Target, an anti-sigma-factor antagonist from Ectothiorhodospiraceae: MSRAGGKQAQLESTGEAGRFQLSGDLSFETVPGLWAEAERLFRGSGDVELDLGAVARTDSAGLALLVALTRRAAQHDQAIRFCHFPEQLRAMARLSGLADFLQLAPEKA

Starting binder, a 121-residue nanobody: QVQLVESGGGLVQAGGSLRLSCAASGFNFVLLEVHWYRQAPGKEREWVAAIETVSGDTHYADSVKGRFTISRDNAKNTVYLQMNSLKPEDTAVYYCNVEVARGSGLVYEYWGQGTQVTVSS

Backbone model:
């Protein structure tokens, strides 16, 4: 059985309040659905922690999603934090100068 | 620096089609919104269509609904405007306008140089 058109990316609650996981491939094809889920799941939530450890692949659409989520959180007086940030996304964020905006951990000495 | 390259303009007979492209190049920004505007000789610039990159939502001016479709390339910072059923009143210079996030997360606006679309009757 092929995986065509099935699960490609998901945003899910972990079962702990305010803690969510993003998984799969982040692309311009999957990001709109993830955004819609964030609108549903983060509504009325307190602070949000989003685990990115299960992200398999990403491109600039993934970075755009995280920027949009950070902007959304600010508009709702909501703190958002990202953990297990994939190296692909970290590299893109640094090239765009957005690491501080996304609150990525500082470079280690 | 953000650079915009518009292409795909030209001369076409009424009822015909053209596809415009707007390629945003550079690696130091995140593309948030892409708009198309147009300006006919002697008229004010008017908004035509928009796409939001994250939500995928598209928006159109009433004058082009059902005839124009804005879309994006999944692999690139490239946006297209498919223009069908063209009319002489669609004759204009078409401009790409982008909103990007960079640096501190502030949103910056950039304009292309424009591409000419001429629809003959």
């Amino acid at each position: 059985m092929s995986r065509a058109g099935g699960k490609q990316a998901q945003l899910e609650s972990t079962g702990e309040a305010g803690r969510f996981q993003l998984s799969g491939d982040l692309s311009f094809e999957t990001v709109p659905g993830l955004w819609a889920e964030a609108e549903r799941l983060f509504r009325g939530s307190g602070d949000v922690e989003l685990d990115l450890g299960a992200v398999a692949r990403t491109d600039s659409a993934g970075l755009a999603l995280l920027v949009a989520l950070t902007r959304r959180a600010a508009q709702h007086d909501q703190a958002i934090r990202f953990c297990h940030f994939p190296e692909q996304l970290r590299a893109m964020a640094r090239l765009s100068g957005l690491a501080d905006f996304l609150q990525l951990a500082p470079e280690k000495a | 620096q953000v650079q915009l390259v518009e292409s795909g303009g030209g001369l076409v007979q009424a009822g015909g089609s053209l596809r415009l492209s707007c390629a945003a190049s550079g690696f130091n920004f995140v593309l948030l919104e892409v708009h198309w505007y147009r300006q006919a000789p002697g008229k004010e610039r008017e908004w035509v269509a928009a796409i939001e990159t994250v939500s995928g939502d598209t928006h159109y001016a009433d004058s082009v609904k059902g005839r124009f479709t804005i879309s994006r390339d999944n692999a690139k910072n490239t946006v297209y405007l498919q223009m069908n059923s063209l009319k002489p009143e669609d004759t204009a210079v078409y401009y790409c306008n982008v909103e990007v996030a960079r640096g501190s997360g502030l949103v910056y606006e950039y304009w292309g140089q424009g591409t000419q679309v001429t629809v003959s009757s």

Residues are numbered sequentially along each chain, not by an antibody scheme. The site is largely helical and nonpolar, including target W35, L63, A64, L65, V67, A68 and L98, along with polar S96 and R71 and loop residues F28 and E29. At the start, binder V30 in CDR1 rests against target L63, A64, V67 and L98, while binder V54 in CDR2 meets target V31, W35, A64, L65 and A68. The binder's framework residues R72 and N74 lie against the target's F28 loop.

All structures and outcomes here are computed, and none has been measured. Each variant is made from the incumbent, the best design so far, and its mutations are kept only if it ranks higher.

## Variant 1: L32F

Binder L32, in CDR1, grazes target V67 and R71. The L32F substitution is predicted to reduce affinity sharply. No reliable complex emerges, so contacts cannot explain the loss, and one failed ring does not rule out every aromatic residue.

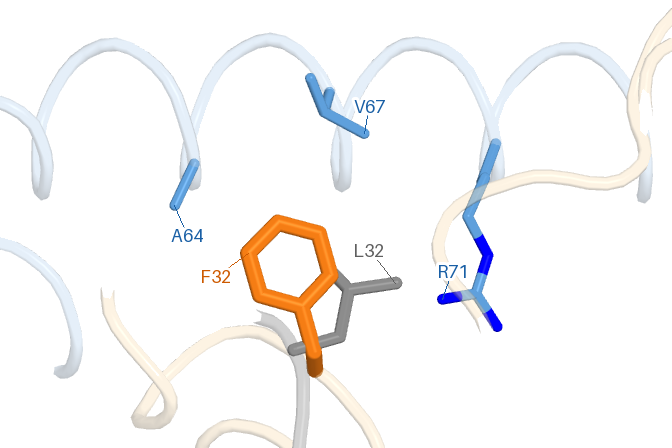
L32F beside target A64, V67 and R71, with the old side chain gray, the new one orange and target residues blue. These views use one predicted model apiece and draw its polar contacts as dashes; the discussion ignores those that don't recur across predictions.

## Variant 2: S55I+G103T+V107L

Binder S55, in CDR2, lies against target W35. In CDR3, G103 forms a backbone-to-backbone hydrogen bond with target S96, and V107 brushes target R71. With S55I+G103T+V107L, the incumbent is expected to remain by far the better binder. The variant cannot be placed with confidence. Every replacement adds bulk, but none can be blamed individually.

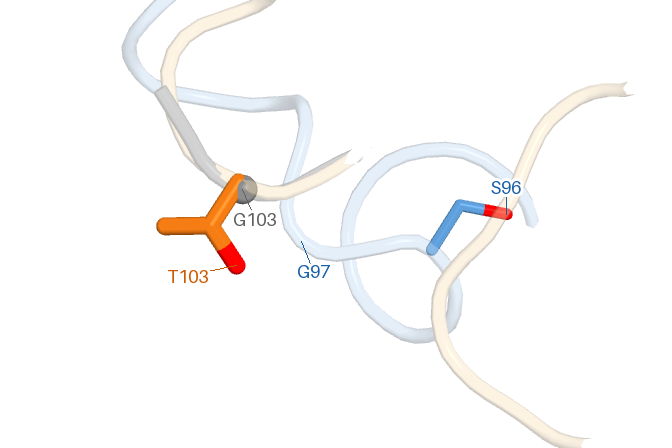
G103T with target S96 and G97.

## Variant 3: N28G

Binder N28, in CDR1, makes slight contact with target L95 and S96. N28G appears beneficial to predicted binding, and the variant becomes the incumbent. Glycine keeps the same light contacts, which leaves the gain unexplained. Its greater backbone freedom may help the loop settle.

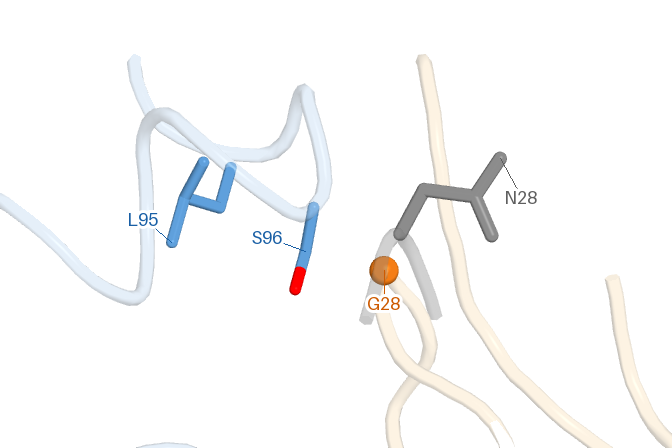
N28G with target L95 and S96.

## Variant 4: F29Y+L32W+A101V

In the binder's CDR1, F29 grazes target S96 and L32 now rests against target R71. In CDR3, A101 lightly touches target V67 and L98. It seems that F29Y+L32W+A101V is favorable to modelled binding, and all three mutations are carried forward.

The backbone of Y29 hydrogen-bonds to target S96, W32 spreads across target A64, V67, A68 and R71, and V101 stays marginal. Elsewhere, binder T53 meets target F28 and the binder's G105 backbone bonds to target R71, while binder V54 loses target V31. A broad indole plausibly suits the nonpolar helix face and the arginine's long side chain. Given the failure of phenylalanine here, however, aromaticity alone is no explanation, and the credit belongs to the combination.

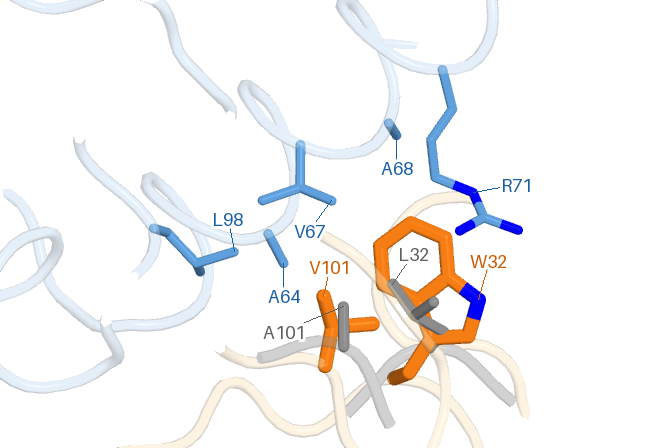
L32W and A101V with target A64, V67, A68, R71 and L98.

## Variant 5: Y108E

Binder Y108, in CDR3, has no lasting contact with the target. In the Y108E variant, predicted recognition is about equal to the incumbent's, so the mutation is dropped. Glutamate also stays clear of the target, which probably explains the tolerance. Binder R72 gains a hydrogen bond to the backbone of target F28, without evident benefit.

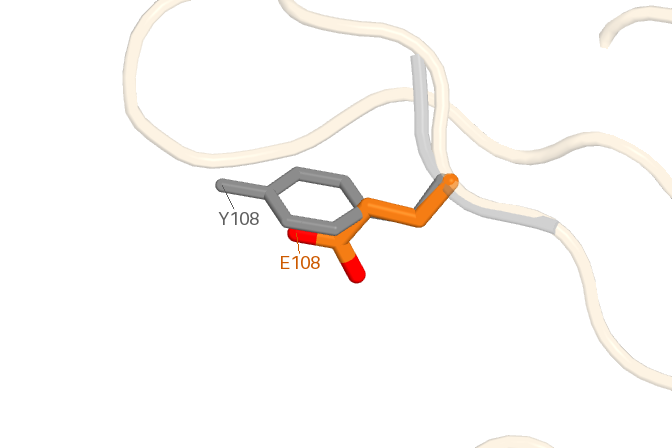
Y108E, with no target residue near enough to draw.

## Variant 6: S55A+G56A+G105I

Binder S55 now only skims target P32 and W35, and G56 skims target P32. The G105 backbone bonds to target R71. In the presence of S55A+G56A+G105I, computed binding appears greatly diminished, and no dependable pose is found. Losing two glycines may restrict CDR2 and CDR3, although the mutations' effects cannot be separated.

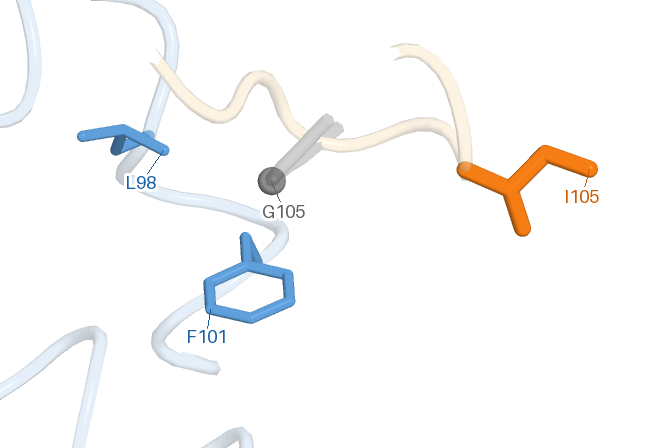
G105I, laid onto the earlier design's pose, with target L98 and F101.

## Variant 7: V30I+S55K+G105D

Binder V30 sits against target L63 and A64, S55 grazes target P32 and W35, and G105 holds its bond to target R71. The V30I+S55K+G105D substitutions greatly reduce predicted affinity, leaving no credible complex. An aspartate near an arginine might look attractive, but it does not rescue this combination. The conservative V30I cannot be judged separately.

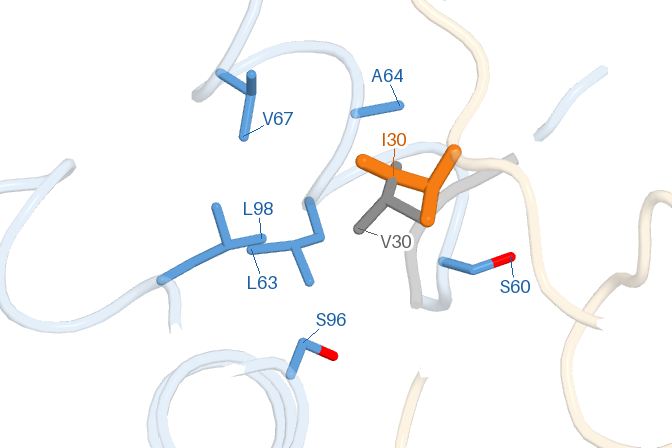
V30I with target S60, L63, A64, V67, S96 and L98.

## Variant 8: L31G+G56E+V107Y

Binder L31, G56 and V107 make glancing contacts with target A64, P32 and R71, respectively. If L31G+G56E+V107Y is introduced, the incumbent is predicted to be much the stronger binder. The placement becomes uncertain and the cause stays open. Residues that scarcely meet the target may still shape the loops that do.

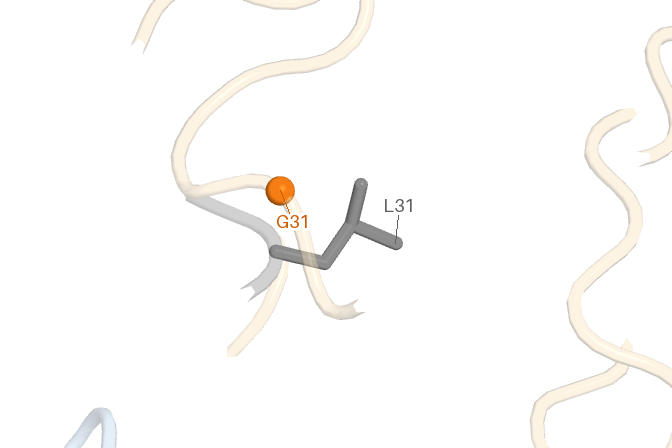
L31G, laid onto the earlier design's pose, with no target residue near enough to draw.

## Variant 9: E109D

Binder E109, in CDR3, makes no persistent target contact. E109D appears inconsequential for predicted binding and is not kept. Aspartate preserves the charge and likewise stays off the target, so the shorter chain probably changes little.

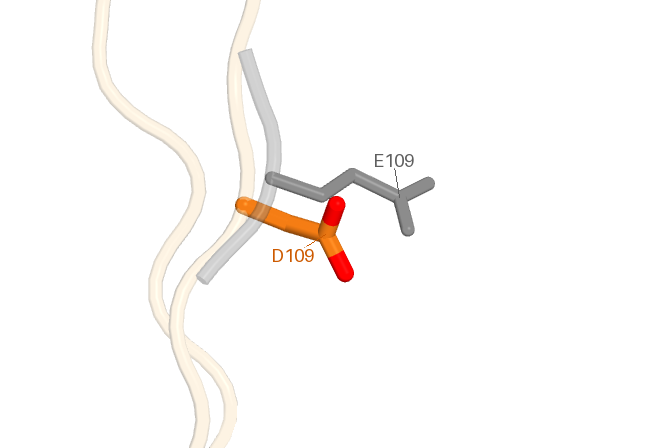
E109D, with no target residue within drawing range.

## Variant 10: G105N

Binder G105 engages target R71 through its backbone. It seems that G105N, placed in the incumbent, is highly unfavorable to modelled binding. No trustworthy pose remains. This single mutation suggests that the loop needs either a backbone conformation favored by glycine or the room it leaves, which could also account for variants 6 and 7.

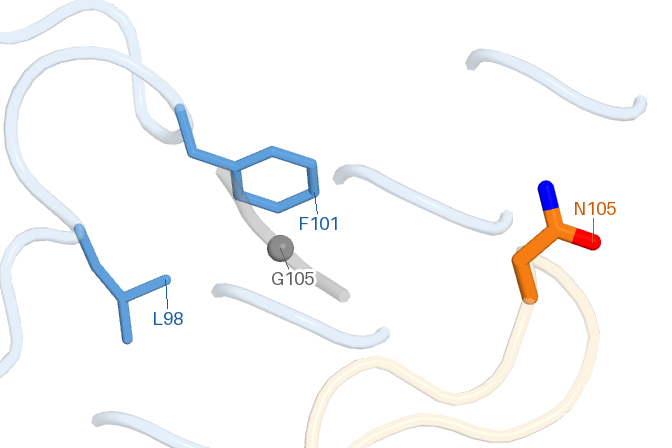
G105N, laid onto the earlier design's pose, with target L98 and F101.

## Variant 11: S55Y

Binder S55 lightly touches target P32 and W35. In the S55Y variant, predicted recognition is far poorer than in the incumbent. Yet tyrosine lies against target W35, and binder V54 regains target V31, so the contacts do not explain the loss. Since variants carrying isoleucine, alanine or lysine here also fail, serine's small, polar side chain may support the CDR2 turn.

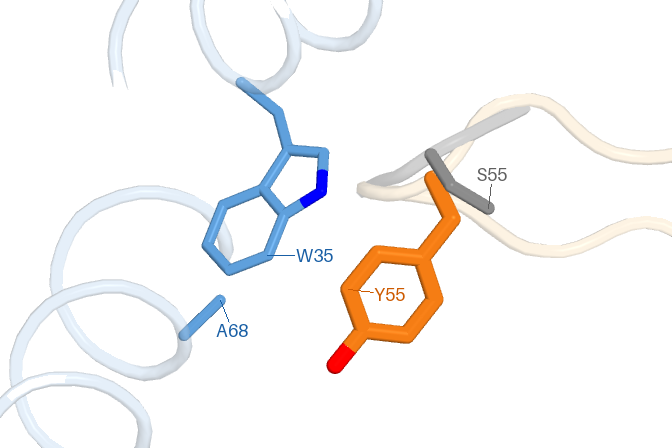
S55Y with target W35 and A68.

## Variant 12: Y29D

The backbone of binder Y29 bonds to target S96. In the presence of Y29D, computed binding appears much diminished. Aspartate only brushes target S60 and S96, and new contacts from the binder's G28 backbone to target S96 and from binder V101 to target V67 do not compensate. A ring, whether phenylalanine or tyrosine, may brace CDR1 in a way that a short, charged side chain cannot.

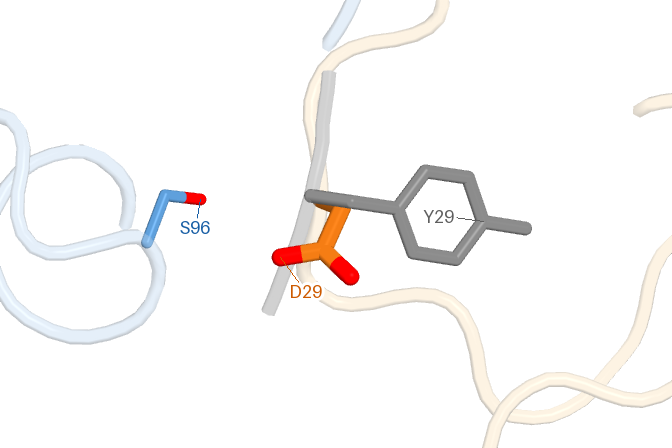
Y29D with target S96.

## Variant 13: V54Y

Binder V54 nestles among target W35, A64, L65 and A68. The V54Y substitution reduces predicted affinity. Tyrosine keeps target W35 and A68 but loses A64 and L65, and binder T53 no longer rests against target F28. The ring is probably too large for a nonpolar recess that fits valine.

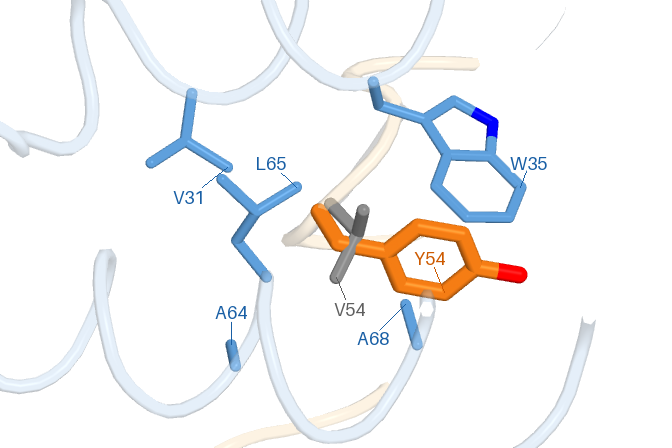
V54Y with target V31, W35, A64, L65 and A68.

## Variant 14: T53L

Binder T53, in CDR2, rests against target F28. With T53L, the incumbent is expected to be outperformed, and the variant takes its place. Leucine only grazes target F28, so closer contact is not the explanation. A wholly nonpolar side chain may suit these surroundings better than threonine's hydroxyl.

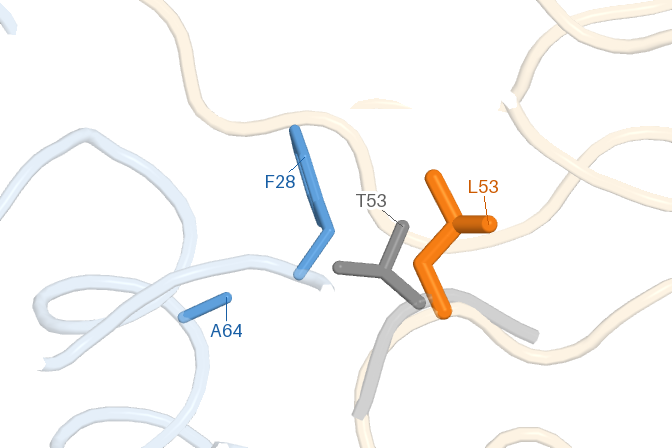
T53L with target F28 and A64.

## Variant 15: V107P

Binder V107 brushes target R71. V107P appears to matter little for predicted binding, and valine stays. Proline keeps the same slight contact, suggesting that this part of CDR3 tolerates a compact, rigid residue. The larger leucine and tyrosine appear only alongside other mutations, so their own effects remain unknown.

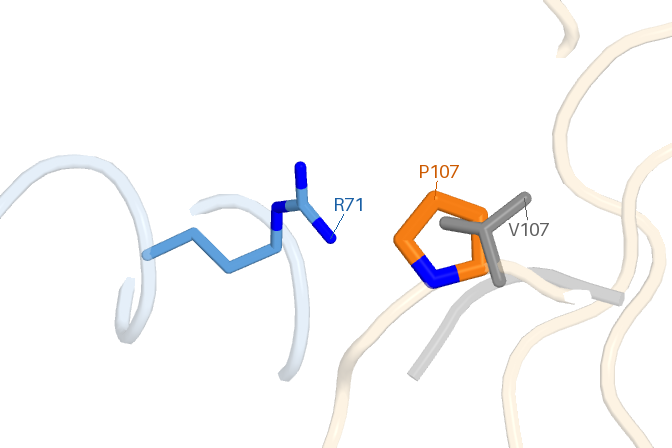
V107P with target R71.

## Variant 16: G103F+S104Y+G105L

The backbones of binder G103 and G105 bond to target S96 and R71, respectively, while S104 skims target F101. It seems that G103F+S104Y+G105L is strongly unfavorable to modelled binding.

F103 keeps the backbone bond and lies against target S96 and G97, and Y104 grazes target G97, L98 and D100. L105 meets target R71 and F101 but lacks the hydrogen bond. Added bulk thus brings contact without benefit. Losing G105 is a plausible cause, though it is not isolated here.

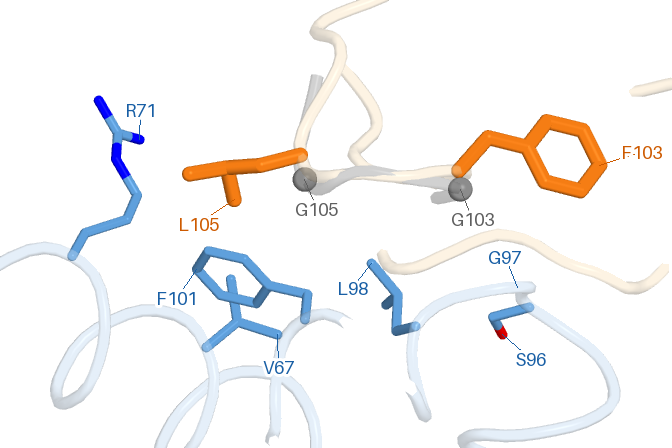
G103F and G105L with target V67, R71, S96, G97, L98 and F101.

## Variant 17: V101Y

Binder V101 lightly touches target V67 and L98. In the V101Y variant, predicted recognition is poorer than in the incumbent. Tyrosine reaches target V67, R71 and F101 and hydrogen-bonds to R71, but the binder's G105 backbone loses its own bond to that arginine. The new side chain seems to displace a more useful arrangement.

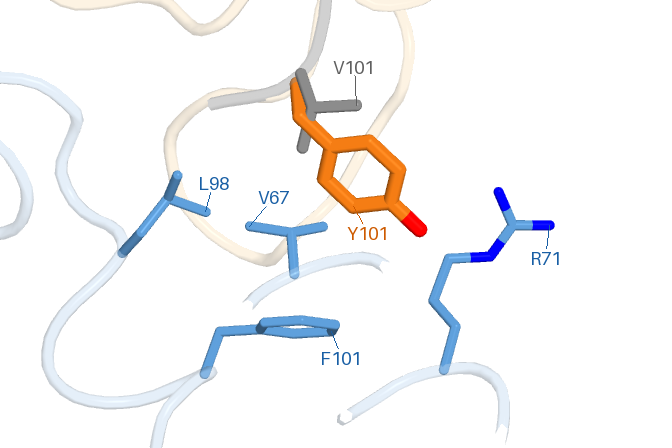
V101Y with target V67, R71, L98 and F101.

## What the target wants

The best design is variant 14, which carries N28G+F29Y+L32W+T53L+A101V. It has a confidently modelled interface and is predicted to bind far better than the starting nanobody.

Final sequence: QVQLVESGGGLVQAGGSLRLSCAASGFGYVLWEVHWYRQAPGKEREWVAAIELVSGDTHYADSVKGRFTISRDNAKNTVYLQMNSLKPEDTAVYYCNVEVVRGSGLVYEYWGQGTQVTVSS

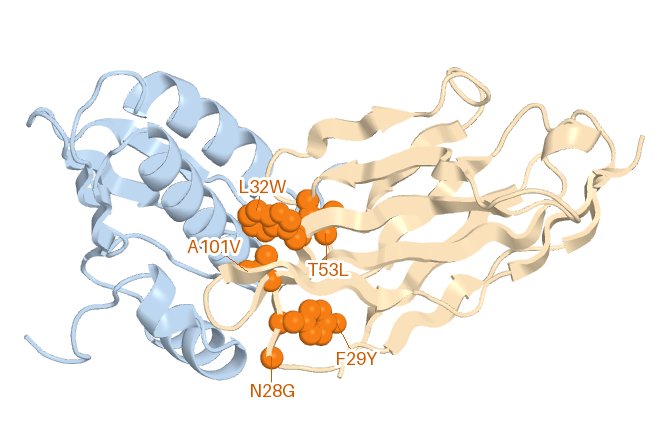
The final complex, with the target pale blue, the binder pale orange and side chains that differ from the start as orange spheres.

The predictions favor nonpolar side chains sized to the target's helices. Binder V30 covers target L63 and A64, the broad W32 spans target V67, A68 and R71, and the compact V54 fits among target W35, A64, L65 and A68. Backbone hydrogen bonds complete the fit, from binder Y29 and G103 to target S96 and from binder G105 to target R71. In the binder's framework, R72 lies against target F28 and bonds to its backbone, while N74 meets target E29.

Around these contacts, the predictions favor glycine at binder positions 28 and 105, an aromatic ring at 29, leucine at 53, serine at 55 and a small nonpolar residue at 101. They disfavor aspartate at 29, phenylalanine at 32, tyrosine at 54, 55 or 101, and bulky replacements across 103 to 105. Binder positions 107 to 109 tolerate some change but show no gain. Above all, the predictions favor keeping the loops' backbone bonds over adding side-chain contact for its own sake.